# Side-chain variation in a minibinder against a Treponema mRNA interferase

The target was an mRNA interferase from Treponema.

Target sequence: MTRGEIWLVDFGVPSGSEAGYRRPAVVIQNNDFNKSNISTCIVVPLTSNMILSEYTPNVIVPKSDSGLSKDSVVVIPLVTTVNKFALIEKMSVMPKSYMKKISAGIIKVLELKEGM

Starting binder sequence: SLYNDNDSDDEDAQVILGIAYGMLRRILRRLKKATGKATRKELIRQARVLIRLIREFKRKNRRKAAQ

The structures and binding effects described here, however reasonable they seem, were computed and not measured.

## 1. D12->E

With D12->E, in its first helix, the binder was predicted to bind far better than the starting design. D12 had formed a salt bridge with target R23 and hydrogen bonds to T47 and the backbone of S48 and N49. Glutamate gave up those backbone bonds, but kept the salt bridge and the bond to T47 and also packed against R23. Elsewhere, binder L53 gained contact with target L52. The extra methylene probably placed the carboxylate at a more comfortable reach. This variant became the reference.

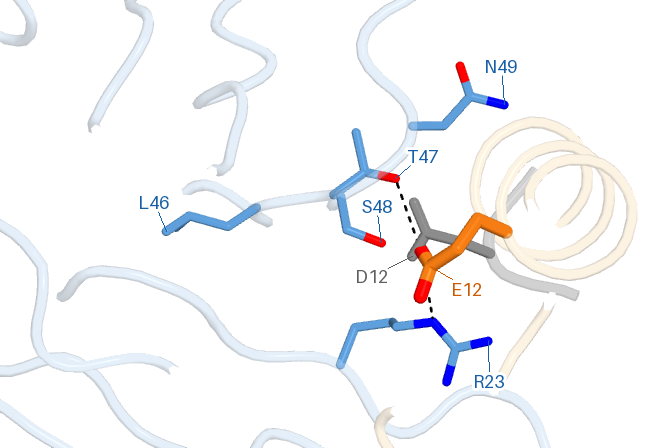
D12->E, with the old side chain in gray, the new one in orange, and target R23, L46, T47, S48 and N49 in blue. Dashes in these pictures mark polar contacts in a single prediction; the discussion ignores those that don't recur across predictions.

## 2. E56->I

The mutation E56->I, in the second helix, made the modelled interface deteriorate. Both side chains lay against target Y55. Binder V49 gained contact with target P77, while binder K64 lost contact with target I51. A more hydrophobic neighbor for the tyrosine thus brought no net benefit, perhaps because the glutamate's charge was useful in a helix rich in arginine and lysine. E56 was kept.

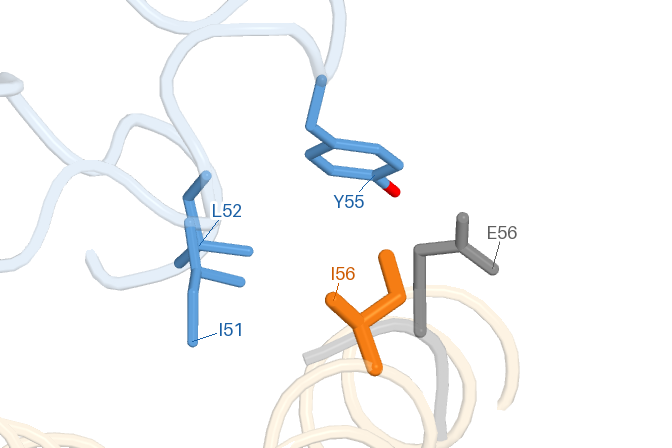
E56->I beside target I51, L52 and Y55.

## 3. Q14->R

Predicted binding was essentially unchanged by Q14->R in the first helix. The glutamine had only grazed target Y21, and arginine did no more. The position seemed too peripheral for added length and positive charge to matter, and the mutation was not carried forward.

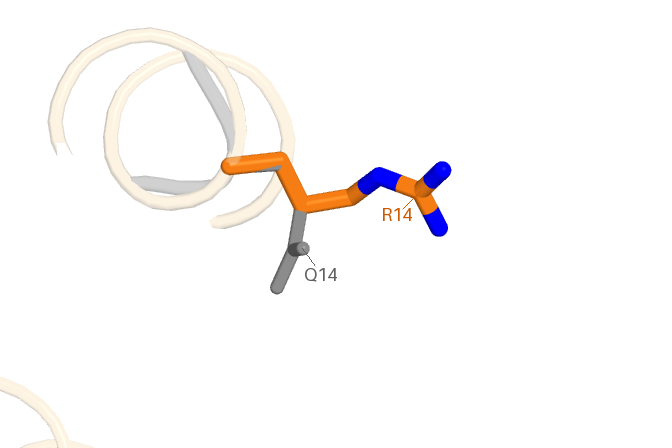
Q14->R, with no target residue near enough to be drawn.

## 4. L50->A

The second-helix variant L50->A was predicted to bind far more weakly than the reference. Leucine had made only marginal contact with target P77 and L78, and alanine made no lasting contact. Binder M23 lost its packing against target T80, although binder V49 gained contact with target P77. These small changes hardly explained so large an effect. L50, which was retained, may have supported the packing between the binder's own helices.

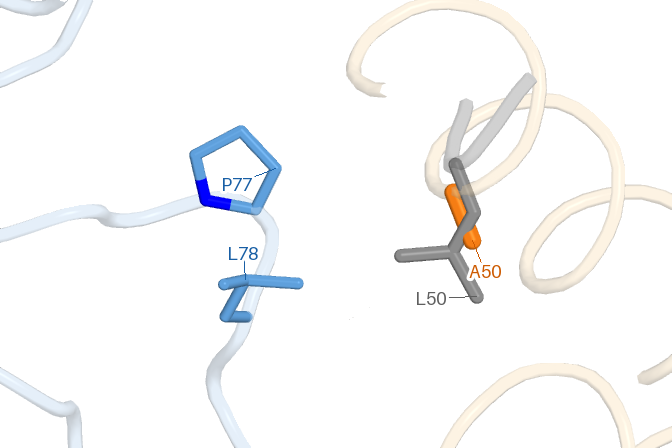
L50->A near target P77 and L78.

## 5. D7->L

D7->L, in the binder's N-terminal loop, improved the modelled interface. A salt bridge to target R23 gave way to nonpolar packing against the same residue. That arginine also gained packing from binder Y3 and a backbone hydrogen bond from binder N4. Arginine offers an aliphatic stem as well as a charge, and leucine may have let the loop settle around it more closely. The new reference carried D12->E/D7->L.

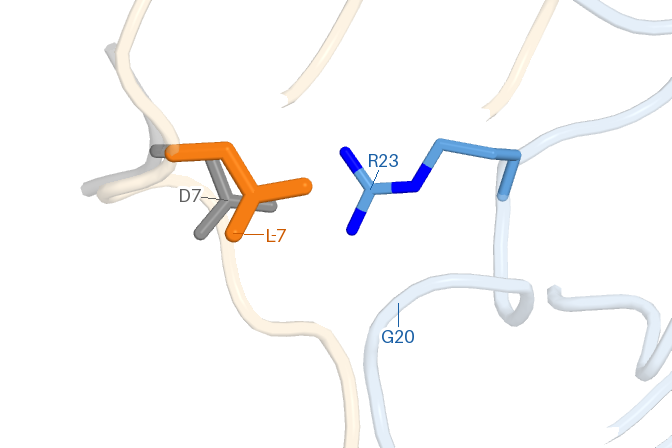
D7->L with target G20 and R23.

## 6. Y3->M

By the model, Y3->M in the same loop left the binder less likely to bind. Methionine touched the same target residues as tyrosine: L8, R23, P24 and M91. The identity of the partners therefore did not explain the loss, but a broad, rigid ring plausibly covered this patch better than a flexible chain. Y3 stayed.

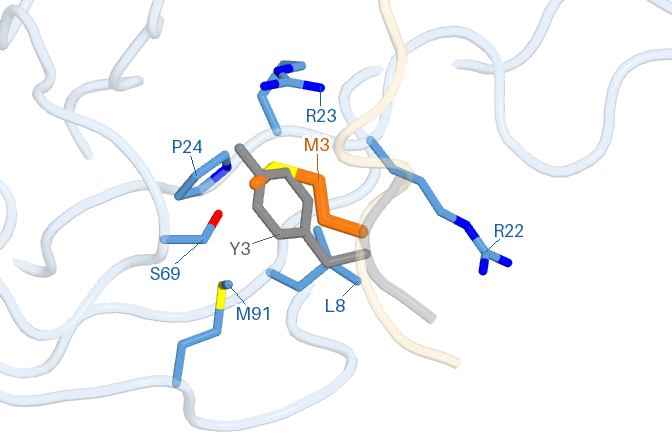
Y3->M among target L8, R22, R23, P24, S69 and M91.

## 7. M23->K

The variant M23->K, in the first helix, was predicted to bind about as well as the reference. Methionine had rested on target L78 and T80, whereas lysine formed hydrogen bonds to the backbone of target P77 and V79. Binder A20 also gained contact with target L78, and binder R26 a hydrogen bond to target T80. The new interactions apparently just offset the lost packing and the cost of desolvating a charge. The reference kept methionine.

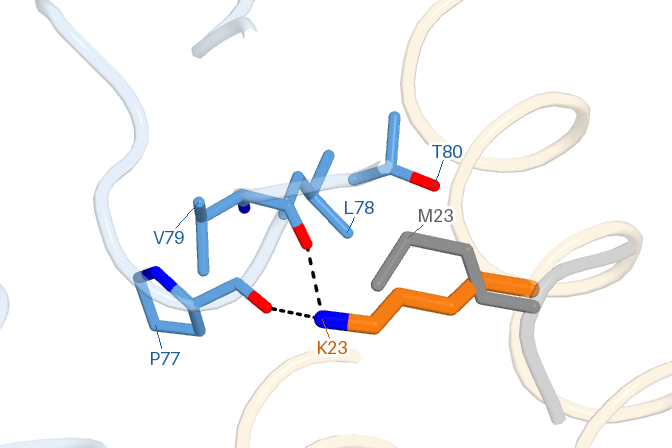
M23->K beside target P77, L78, V79 and T80.

## 8. L53->V

Weaker binding was predicted for L53->V in the second helix. Leucine had spanned a hydrophobic patch formed by target L52, Y55, V75, P77 and L78, of which the shorter valine reached only Y55 and P77. A salt bridge appeared between binder K60 and target E54 but did not make up the difference. The patch seemed to need the reach of leucine, which remained in place.

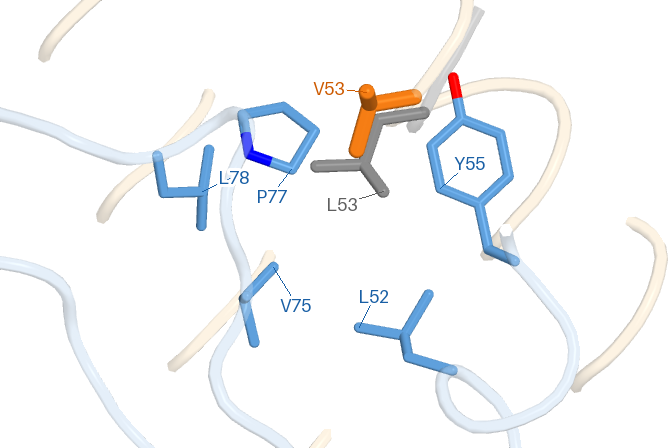
L53->V against target L52, Y55, V75, P77 and L78.

## 9. E56->Q

With E56->Q, the binder was predicted to bind worse. Glutamine preserved the contact with target Y55, and binder K60 gained a salt bridge to target E54, so the contacts offered no clear cause. Since both isoleucine and the similarly shaped glutamine fell short here, the negative charge was the likely asset, possibly through pairing with basic residues along the binder's second helix. Glutamate was again retained.

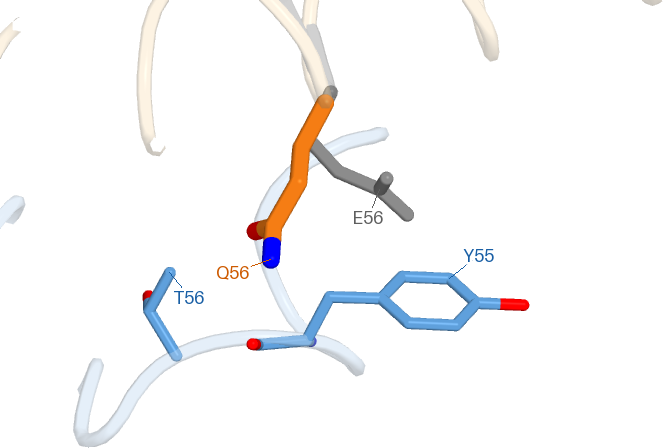
E56->Q next to target Y55 and T56.

## 10. L7->E

The modelled interface deteriorated when L7->E returned an acid to the loop. Glutamate formed a salt bridge with target R23 in place of the leucine's packing. Binder Y3 and N4 lost their contacts with that arginine, and binder S1 lost its hydrogen bond to target E89. Both acids had now fared worse than leucine, suggesting that the seating of the whole loop mattered more than an ion pair at this position. L7 was kept.

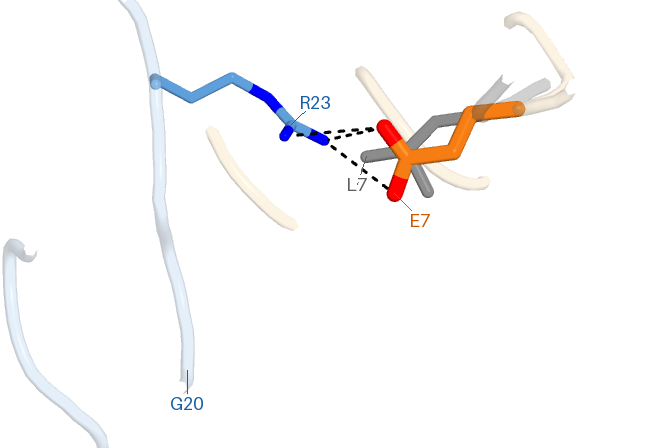
L7->E with target G20 and R23.

## 11. G18->A

G18->A, in the first helix, made binding less likely by the model. Glycine had scarcely reached target Y21, while the added methyl group packed against it, and binder I19 gained contact with target R23. However, hydrogen bonds from binder N4 to target R23 and from binder E12 to target S48 disappeared. Even this small addition may have nudged the binder away from its polar partners, and it was not adopted.

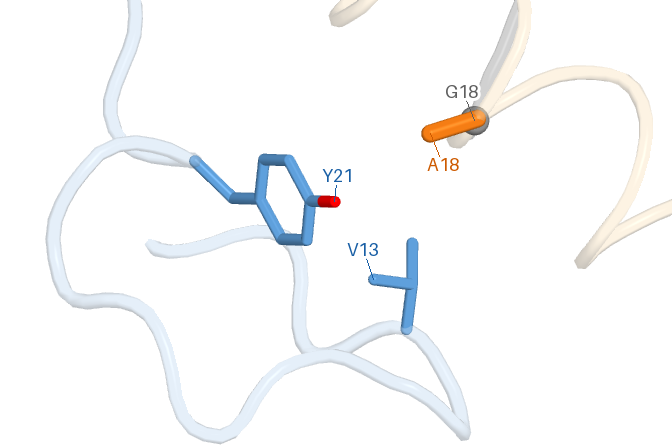
G18->A near target V13 and Y21.

## 12. S1->K

At the binder's N-terminus, S1->K led to worse predicted binding. Serine had formed a hydrogen bond with target E89. Lysine, although complementary in charge to that glutamate, found no stable partner. A long, flexible side chain at the end of a loop was probably too costly to hold in place. The reference was unchanged.

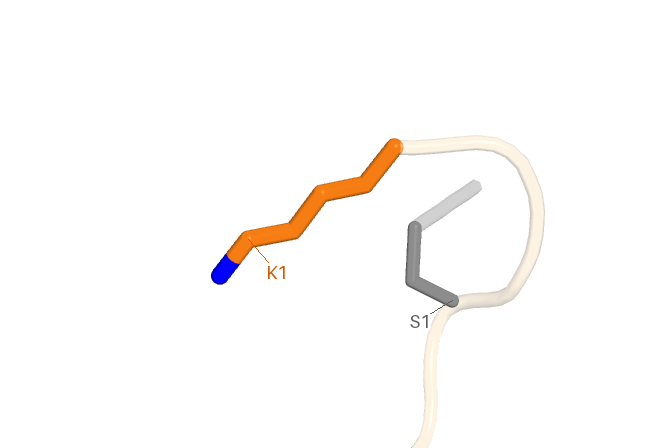
S1->K, with the old binder superimposed on the new pose and no target residue close enough to be drawn.

## 13. A13->T

The first-helix variant A13->T was predicted to bind more weakly. Alanine had only brushed target N49, whereas threonine formed a hydrogen bond with it, and binder D9 packed against it too. In exchange, binder F57 lost contact with that asparagine and binder N4 lost its backbone hydrogen bond to target R23. The new bond may not have repaid these shifts or threonine's lower helix propensity. Alanine stayed.

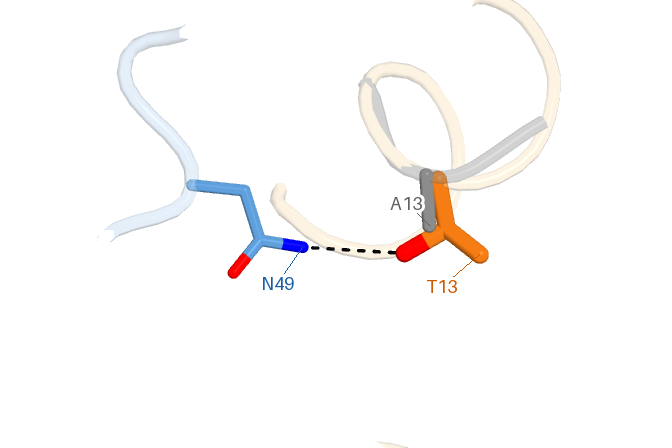
A13->T beside target N49.

## 14. I19->W

With I19->W in the first helix, the modelled interface deteriorated sharply. Isoleucine had packed against target F11. Tryptophan kept that contact and extended to target L78 and T80, while binder F57 lost contact with target N49. The contacts alone did not account for the size of the loss, but the bulky indole may have crowded a space suited to isoleucine. I19 was retained.

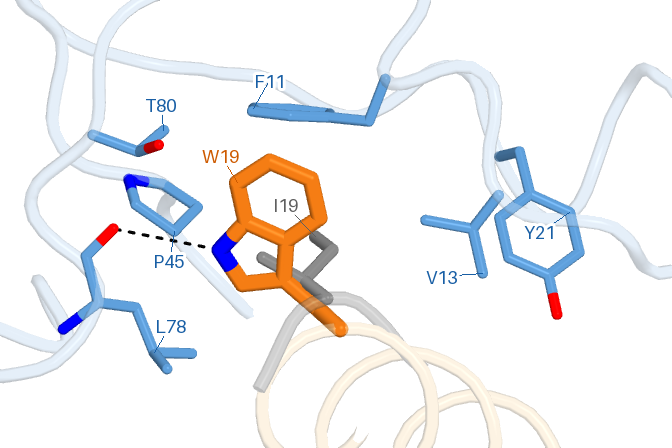
I19->W among target F11, V13, Y21, P45, L78 and T80.

## 15. S1->N

The binder carrying S1->N was less likely to bind, by the model. Asparagine, like lysine, lost the hydrogen bond to target E89 and made no persistent contact in its place. Polarity alone was evidently insufficient at the N-terminus, where the short reach of the serine hydroxyl may have provided the needed geometry. Serine was kept.

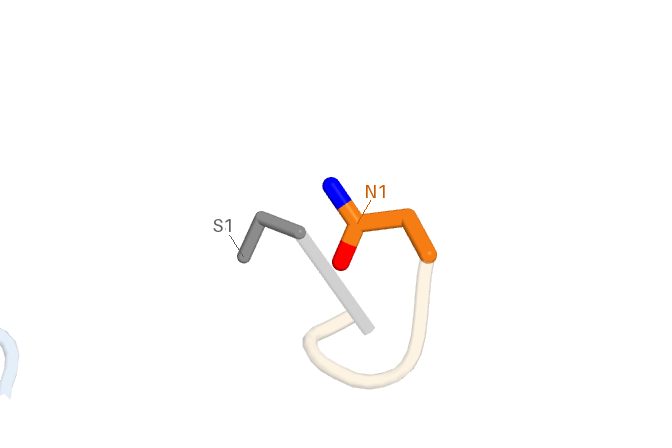
S1->N, with the old binder overlaid on the new pose and no target residue within drawing distance.

## 16. N61->L

Tighter binding was predicted for N61->L in the second helix. Asparagine had made only glancing contact with target N49 and I51. Leucine packed against I51, joining binder F57, K60 and K64 around that side chain, although F57 lost contact with target N49. A nonpolar, helix-favoring residue probably suited this site better than an amide. The mutation was carried forward.

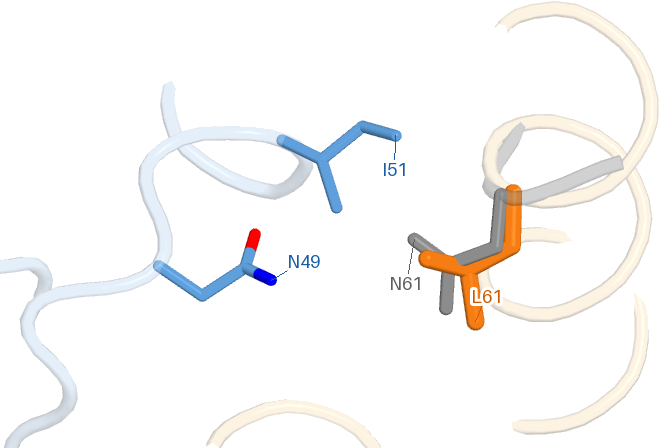
N61->L near target N49 and I51.

## The best design and what the target favored

The best design carried D7->L/D12->E/N61->L. It was predicted to bind far better than the starting binder, and its interface was modelled with confidence.

Final binder sequence: SLYNDNLSDDEEAQVILGIAYGMLRRILRRLKKATGKATRKELIRQARVLIRLIREFKRKLRRKAAQ

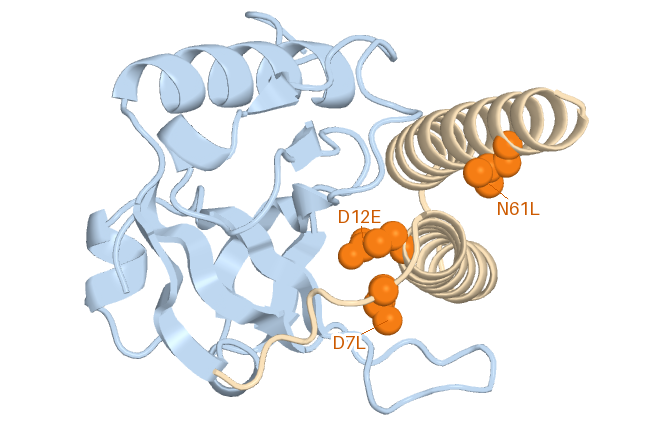
The final complex, with the target in pale blue, the binder in pale orange and the side chains that differ from the start as orange spheres.

Around target R23, the predictions favored glutamate at binder position 12, pairing with the arginine and bonding to target T47. In the adjoining loop they favored tyrosine at 3, over target L8, P24 and M91, and serine at 1, facing target E89. Leucine was preferred to either acid at 7, although it kept no steady target contact in the final model and may have acted through the shape of the loop.

Across the target's hydrophobic surface, the predictions favored aliphatic side chains of matching size: isoleucine at binder position 19 against target F11, leucine at 53 on the patch around target Y55 and P77, and leucine at 61 against target I51. They also favored keeping binder L50 and E56, for reasons their target contacts did not reveal. Positions 14 and 23 tolerated arginine and lysine, respectively, without gain.

The changes most strongly disfavored in the binder were enlarging I19 to tryptophan and trimming L50 to alanine. The predictions also argued against shortening L53, neutralizing E56 and adding bulk at A13 or G18, even where the larger side chain made a new contact.